Q: The target is a bacterial thioredoxin family protein: MKFVELKSQEMLEELKKEGKYLLYFKTSTCNVCDVMQEKIKEKFEDIDLSMGLVQIETMPALRGQYLVFSGPTLLVFDGEKEIHRESRFIELDRLERVLDLWLS

The starting binder is a nanobody, numbered sequentially along its chain: QVQLVESGGGLVQAGGSLRLSCAASGSPIIMAVNGWYRQAPGKQRELVATIRNASDIEYADSVKGRFTISRDNAKNTVYLQMNSLKPEDTAVYYCRHSRKEFGRREDYWGQGTQVTVSS

Backbone model:
Amino acid sequence: MKFVELKSQEMLEELKKEGKYLLYFKTSTCNVCDVMQEKIKEKFEDIDLSMGLVQIETMPALRGQYLVFSGPTLLVFDGEKEIHRESRFIELDRLERVLDLWLS
Amino acid sequence: QVQLVESGGGLVQAGGSLRLSCAASGSPIIMAVNGWYRQAPGKQRELVATIRNASDIEYADSVKGRFTISRDNAKNTVYLQMNSLKPEDTAVYYCRHSRKEFGRREDYWGQGTQVTVSS
Repeated sequence: MKFVELKSQEMLEELKKEGKYLLYFKTSTCNVCDVMQEKIKEKFEDIDLSMGLVQIETMPALRGQYLVFSGPTLLVFDGEKEIHRESRFIELDRLERVLDLWLS
Repeated sequence: QVQLVESGGGLVQAGGSLRLSCAASGSPIIMAVNGWYRQAPGKQRELVATIRNASDIEYADSVKGRFTISRDNAKNTVYLQMNSLKPEDTAVYYCRHSRKEFGRREDYWGQGTQVTVSS
């Protein structure tokens, strides 16, 4: 999985052009977010999808735009459609099953 | 069940071209490292090419510049374009689909397709 740190709206629009992608919302002081990010990297190392990393302090408008209430929050997109969401207690085995079914 | 079906092998004269296909079912190719391996009679199976993602492709030195690995995610199919074929390329070609599933590395192999290059 390719991680892309999103620093601007333009970078988000470029990510959206991939059609299928993930977003991962975190705060700058969230150690749990960083540990989960590493677990995602390790578990999904072989997958050919991009995950946009959103530090909420850097792009606060996206919090409201995507209705993100806690860090970490992981979203899965198929074009404009949000097909999956997990917050706080991200369940990686569930995410794997979602990706398998969706990409089948 | 994950199944891999190779096709496109055959007999070809030296200098010719072949395109191998590996149609996968039961697992999306974008969730895995996909590759081609080959085995000549009496030899060990060897790596030919792998594709980890769109920007991470590896080739064996013996095929660089002649072979091209690619994939079509919509057809769930991996390809090997083989150009400038040599008698040394004669082997059974296997596709490999390798992914982590529930914390374990799982490897899936096709049945193989014969490639024979005559002089």

A: All structures and outcomes here are computed, not measured, with each design judged at its predicted interface.

Q: The first candidate is P28W, in CDR1, where the binder's Pro28 rests against the target's Leu103. Is it predicted to be harmful or helpful?

A: Very harmful, apparently. The nanobody no longer finds a reliable pose, so the starting design remains the running best. Tryptophan may be too bulky here, or the loop may need proline's rigidity.

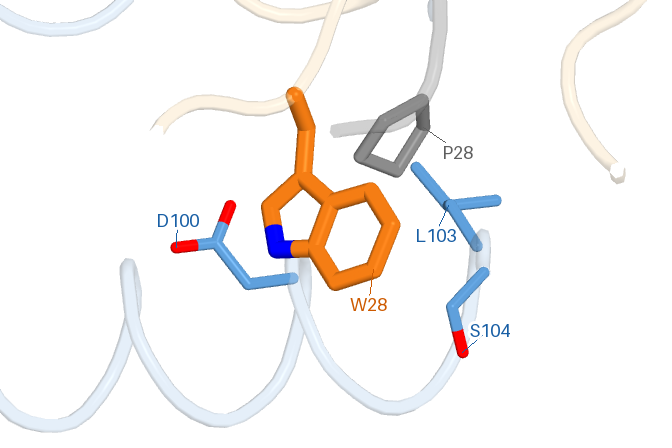
P28W beside the target's Asp100, Leu103 and Ser104, with the old side chain gray, the new one orange and target residues blue. These views use one predicted model apiece and draw its polar contacts as dashes; the text counts only contacts that most of the models share.

Q: Next come I30A and A32G in CDR1, with F102G in CDR3. Ile30 lies against the target's Asp48 and Leu103, with a backbone hydrogen bond to Asp48. Ala32 grazes its Asp46, and Phe102 contacts its Asp93. Gain, loss or no change?

A: A predicted gain, making this the running best. Ala30 keeps the backbone bond, and Gly102 forms one to the target's Glu96. The binder's Arg52 now meets Asp46, its Asn73 hydrogen-bonds to Asp48, and its Lys100 trades a backbone bond to Asp46 for a salt bridge with Glu45. Smaller side chains may let the loops settle closer, though no single mutation can be credited.

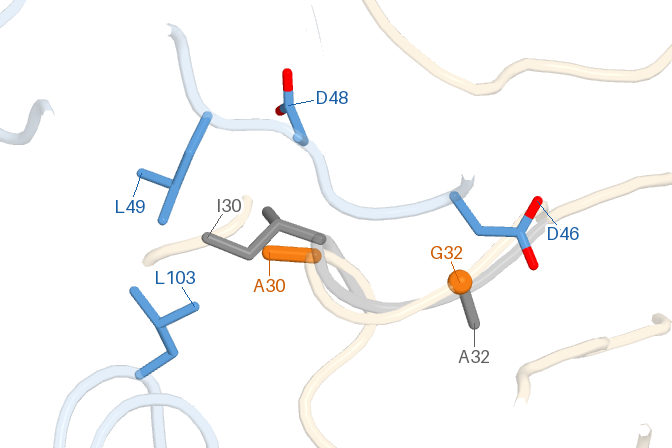
I30A and A32G with the target's Asp46, Asp48, Leu49 and Leu103.

Q: The binder's Val33 touches the target's Asp46, and its Glu101 brushes the target's Glu96. How would you characterise the impact of V33R with E101K on the bound state?

A: The modelled bound state is stabilised, and both mutations are kept. Arg33 takes over a salt bridge to Asp46 from the binder's Arg52, while Lys101 still only brushes Glu96. The binder's Pro28 also reaches the target's Asp100. Added positive charge probably suits this acidic surface.

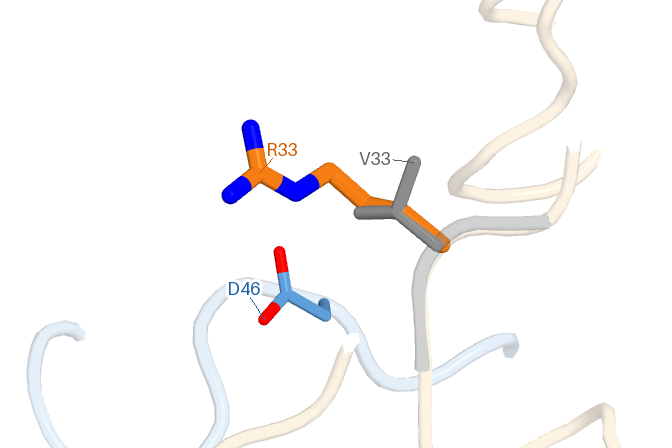
V33R with the target's Asp46.

Q: Now P28L, S55D and R99Y. Pro28 sits on the target's Asp100 and Leu103, Ser55 in CDR2 has no lasting contact, and Arg99 in CDR3 forms salt bridges with the target's Glu96 and Asp100. Is binding lost?

A: Yes, predicted binding declines steeply, with no dependable pose, and the candidate is dropped. Losing the proline or the arginine's charge could explain it, but the three effects can't be separated.

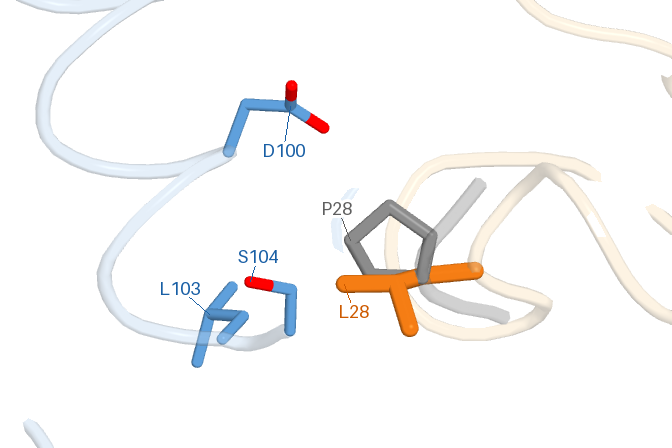
P28L with the target's Asp100, Leu103 and Ser104.

Q: What about R33I, G102F and R105W? Arg33 pairs with the target's Asp46, Gly102 bonds through its backbone to Glu96, and Arg105 pairs with both Glu45 and Asp46. Harmful or helpful?

A: Very harmful in the prediction, so none is kept. Ile33 and Trp105 cannot form salt bridges, and the binder's Arg99 loses its bridge to Glu96. Phe102 adds contact with the target's Glu96 and Arg97, and the binder's Arg52 picks up Glu45 and Asp46, but that seemingly cannot offset two lost positive charges.

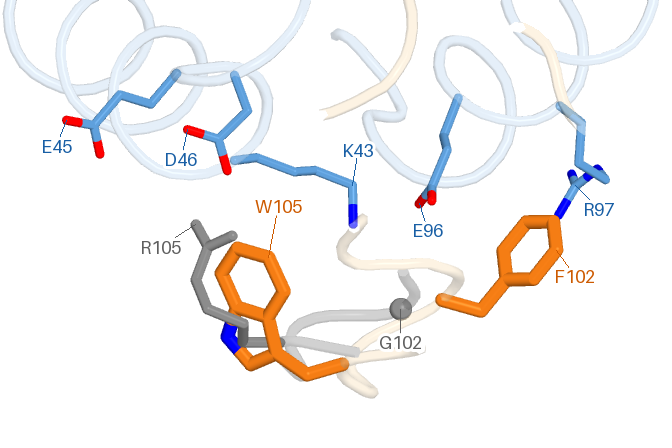
G102F and R105W with the target's Lys43, Glu45, Asp46, Glu96 and Arg97.

Q: Asn53, in the binder's CDR2, lightly touches the target's Lys2, Ile47 and Asp48. Gain, loss or no change from N53S?

A: A computed gain, and Ser53 joins the running best. It merely grazes Asp48, and the binder's Lys100 packs less against the target's Glu45. The contacts don't explain the improvement, though a smaller residue may fit more easily.

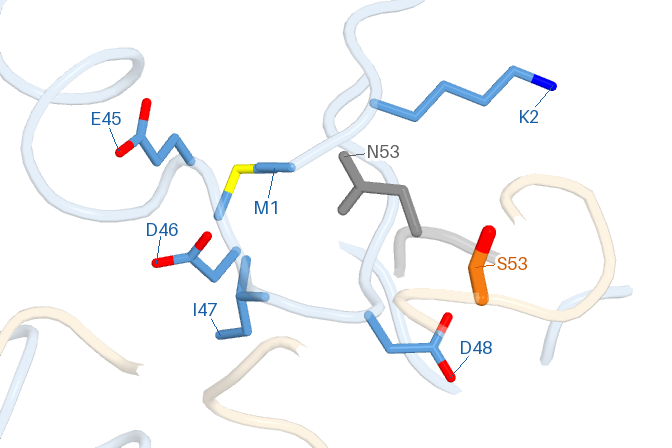
N53S with the target's Met1, Lys2 and Glu45 through Asp48.

Q: How do P28V, G32Y and R105G affect the bound state? Pro28 leans on the target's Asp100 and Leu103, Gly32 skims Asp46, and Arg105 bridges Glu45 and Asp46.

A: It is predicted to be strongly destabilised, so the running best stands. Val28 shifts to the target's Leu103 and Ser104, Tyr32 still only skims Asp46, and Gly105 holds nothing. The binder's Asn73, Lys100 and Gly102 all lose hydrogen bonds, suggesting that the fit is disturbed well beyond the missing salt bridges.

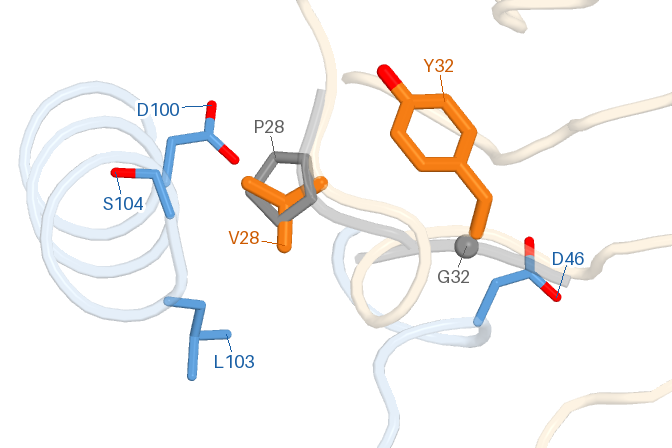
P28V and G32Y with the target's Asp46, Asp100, Leu103 and Ser104.

Q: The binder's Gly102 has that backbone hydrogen bond to the target's Glu96. Is binding lost with G102N?

A: No, predicted binding is preserved, and glycine stays. Asn102 makes the same bond, which needs no side chain, so the position appears to have some freedom.

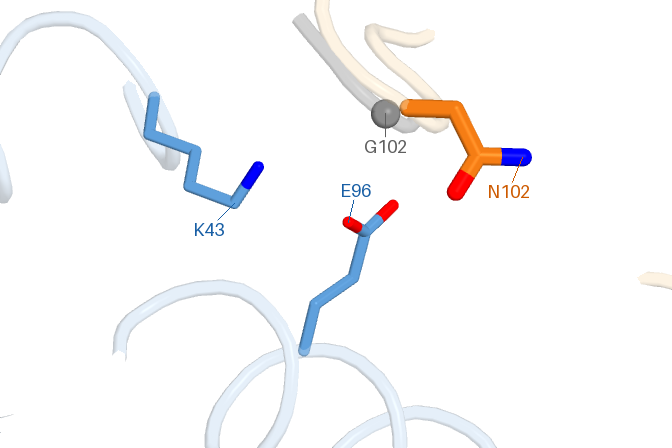
G102N with the target's Lys43 and Glu96.

Q: Consider R52F, S53N and K101R. Arg52 lies on the target's Asp46 and hydrogen-bonds to the backbone of Ile47. Ser53 grazes Asp48, and Lys101 grazes Glu96. Harmful or helpful?

A: Harmful, the prediction suggests, and they are set aside. Phe52 covers the target's Asp46, Ile47 and Asp48, but has neither the charge nor the hydrogen bond. Asn53 and Arg101 make only faint contacts. Undoing the favorable N53S probably contributes too.

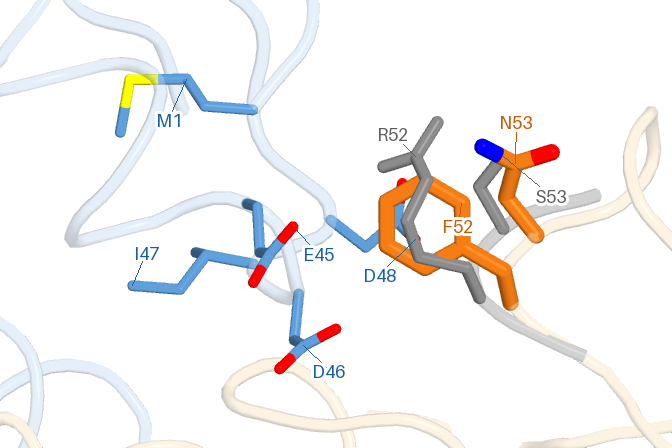
R52F and S53N with the target's Met1 and Glu45 through Asp48.

Q: In CDR3, Gly102 bonds to the target's Glu96, Gly103 just reaches Lys43, and Arg105 pairs with Glu45 and Asp46. Gain, loss or no change from G102E, G103Q and R105Y?

A: A predicted loss, leaving the running best unchanged. Glu102 keeps the backbone bond and Gln103 adds little, while Tyr105 offers one hydrogen bond to Asp46 in place of two salt bridges. That exchange is a likely cost, as is placing a glutamate near the target's Glu96.

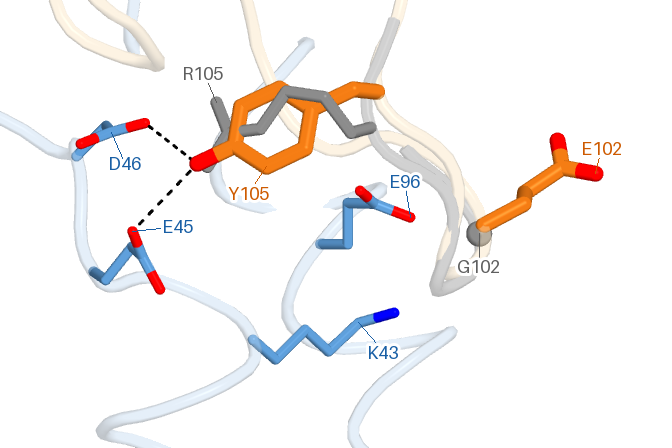
R105Y and G102E with the target's Lys43, Glu45, Asp46 and Glu96.

Q: The binder's Glu106 makes no consistent contact with the target. What does E106Y do to the bound state?

A: The modelled bound state is about as stable as before, and the mutation isn't kept. Tyr106 stays clear of the target too, which probably explains why. The binder's Arg99 loses its bridge to Glu96 and its Lys100 packs against Glu45, with little net effect.

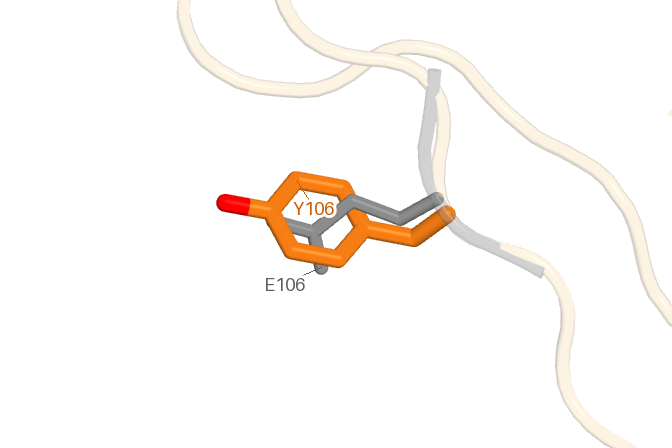
E106Y, with no target residue near enough to be drawn.

Q: The binder's Lys100 hydrogen-bonds to the backbone of the target's Glu42, lies along Lys43 and pairs with Glu45. Its Lys101 brushes Glu96. Is binding lost with K100R and K101R?

A: No, it's expected to hold about level, so the lysines remain. Arg100 reproduces all three interactions, and Arg101 only brushes the target's Glu96 and Asp100. Either long, positive side chain seems to serve.

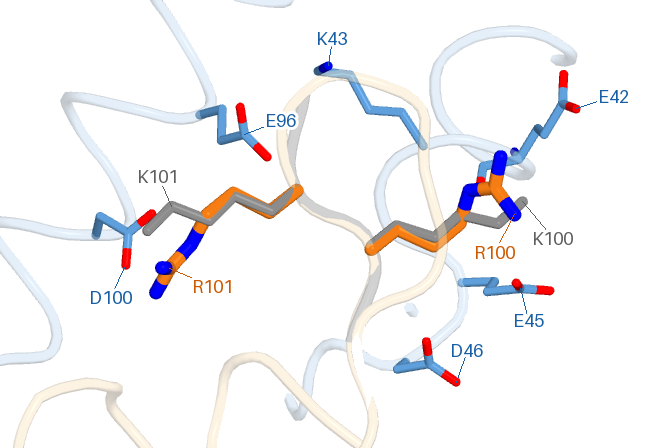
K100R and K101R with the target's Glu42, Lys43, Glu45, Asp46, Glu96 and Asp100.

Q: Are G32Y and R52G harmful or helpful? Gly32 skims the target's Asp46, while Arg52 lies against it and bonds to the Ile47 backbone.

A: Very harmful, apparently: no convincing pose is predicted, and both are discarded. Glycine removes the arginine's hold on the target, and tyrosine may crowd CDR1. Both candidates with Tyr32 fare badly, but neither tests it alone.

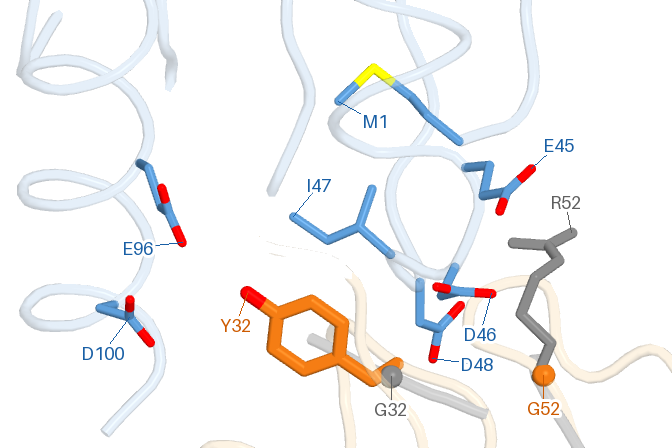
R52G and G32Y, laid onto the earlier design's pose, with the target's Met1, Glu45 through Asp48, Glu96 and Asp100.

Q: Ser53 grazes the target's Asp48, and Lys100 engages its Glu42, Lys43 and Glu45. Gain, loss or no change from S53Q with K100A?

A: A computed loss, so neither carries forward. Gln53 reaches the target's Met1 and the Glu45 backbone, the binder's Ala54 bonds to Asp48, and its Arg52 bridges Glu45 and Asp46. However, Ala100 is too short to replace lysine, and the binder's Arg105 lets go of Glu45. The new CDR2 contacts evidently don't make up for the losses in CDR3.

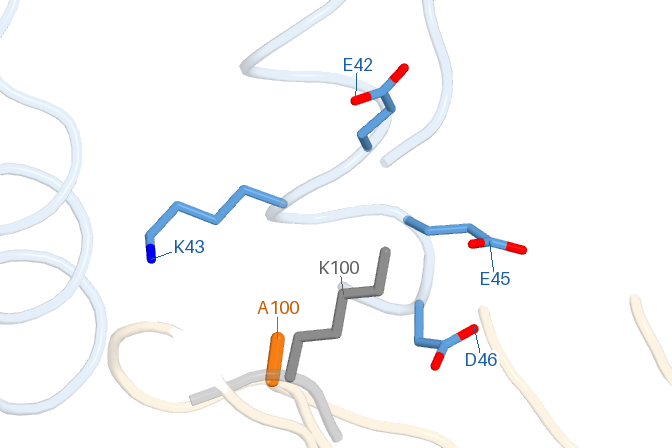
K100A with the target's Glu42, Lys43, Glu45 and Asp46.

Q: How would you characterise the impact of S98T with R99D? Ser98 has a faint contact with the target's Asp46, and Arg99 bridges Glu96 and Asp100.

A: The predicted bound state is greatly destabilised, and the pair is rejected. Thr98 behaves much like serine, but Asp99 loses both salt bridges and is probably repelled by those carboxylates. The binder's Lys101 pairs with Asp100 instead, without rescuing the design.

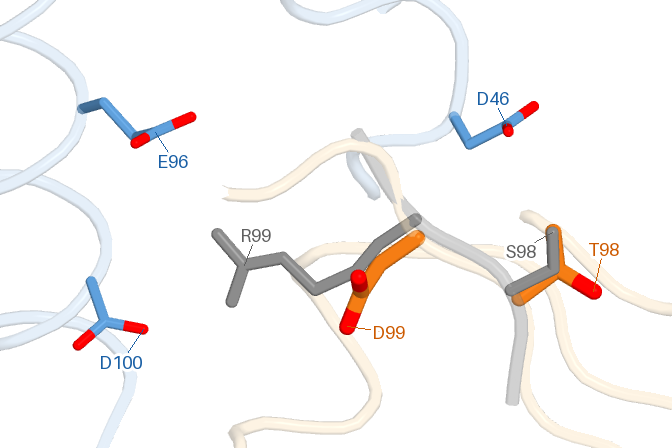
R99D and S98T with the target's Asp46, Glu96 and Asp100.

Q: Neither Ile29 nor Ser55 of the binder keeps a regular contact with the target. Is binding lost with I29V and S55D?

A: No, binding is predicted to improve, and this becomes the running best. Val29 stays off the target, while Asp55 forms a salt bridge with its Lys2. That pairing is the likelier cause, though it isn't isolated. It also suggests that P28L or R99Y was the trouble in the earlier candidate containing S55D.

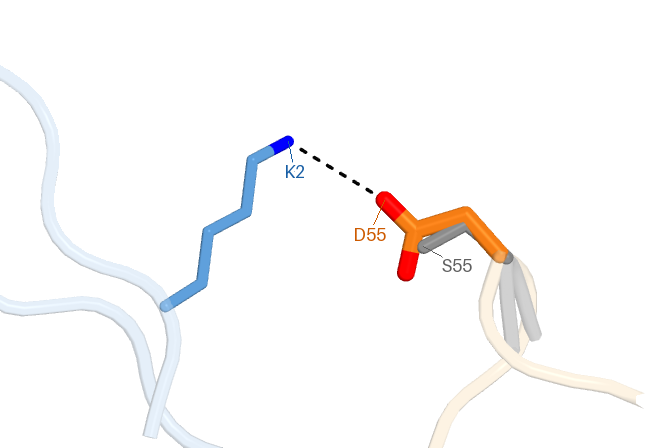
S55D with the target's Lys2.

Q: The binder's Met31 nestles against the target's Ile47, Leu99 and Leu103, and its Arg52 holds Asp46 and the Ile47 backbone. Are M31Y and R52P harmful or helpful?

A: Very harmful by prediction, so neither is adopted. Tyr31 touches Ile47 and Asp100 but leaves both leucines, and Pro52 loses hold of the target. New bonds from the binder's Gly32 and Arg33 to Asp46 don't compensate. Flexible methionine may fit the hydrophobic patch better than a rigid ring, and proline may distort CDR2.

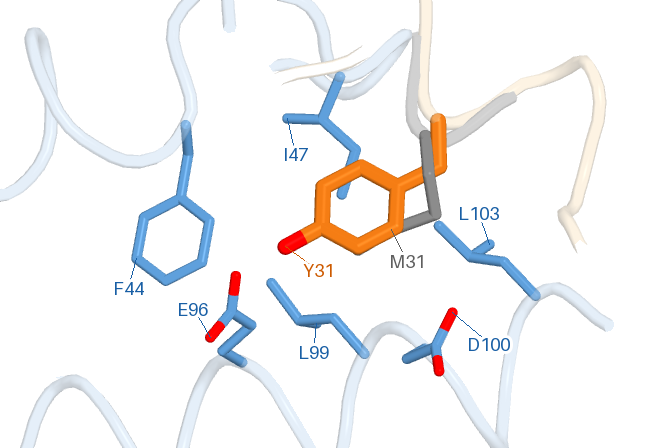
M31Y with the target's Phe44, Ile47, Glu96, Leu99, Asp100 and Leu103.

Q: Which design comes out best overall?

A: The one carrying I29V, I30A, A32G, V33R, N53S, S55D, E101K and F102G. It is predicted to bind far better than the start, with a confidently modelled interface.

Its sequence is: QVQLVESGGGLVQAGGSLRLSCAASGSPVAMGRNGWYRQAPGKQRELVATIRSADDIEYADSVKGRFTISRDNAKNTVYLQMNSLKPEDTAVYYCRHSRKKGGRREDYWGQGTQVTVSS

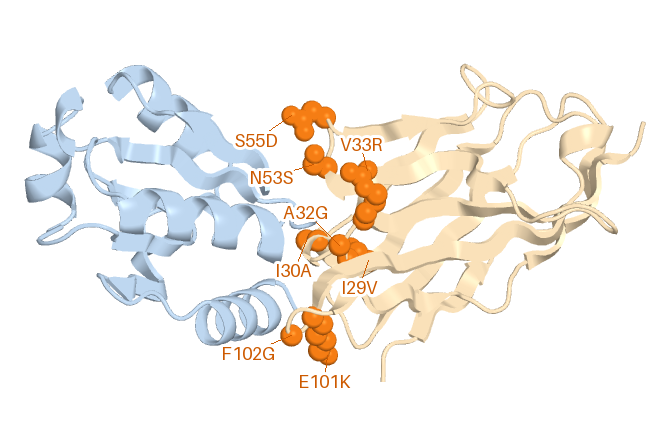
The whole final complex, with the target pale blue, the binder pale orange and side chains that differ from the start as orange spheres.

Q: What does this target want from a binder?

A: The predictions favor long, positive side chains facing its acidic residues. The binder's Arg99 pairs with Glu96 and Asp100, Arg105 with Glu45 and Asp46, and lysine or arginine at 100 with Glu45. Its Arg52 lies on Asp46 and bonds to the Ile47 backbone. Arg33 and Lys101 help as a pair, though neither has a firm contact in the final model. A negative residue finds a partner at binder position 55, opposite the target's Lys2.

The target's hydrophobic patch of Ile47, Leu99 and Leu103 appears to suit the binder's Met31, with Pro28 alongside. Its Asp48 is held by the binder's Ala30 backbone and framework residues Arg71 and Asn73. Small residues do well at binder positions 30, 32, 53 and 102, although 102 bonds through its backbone and also accepts asparagine.

The predictions argue against replacing the binder's Pro28, putting tyrosine at 31 or 32, or removing positive charge at 52, 99, 100 or 105. Most of those warnings come from combined mutations, so individual blame remains uncertain.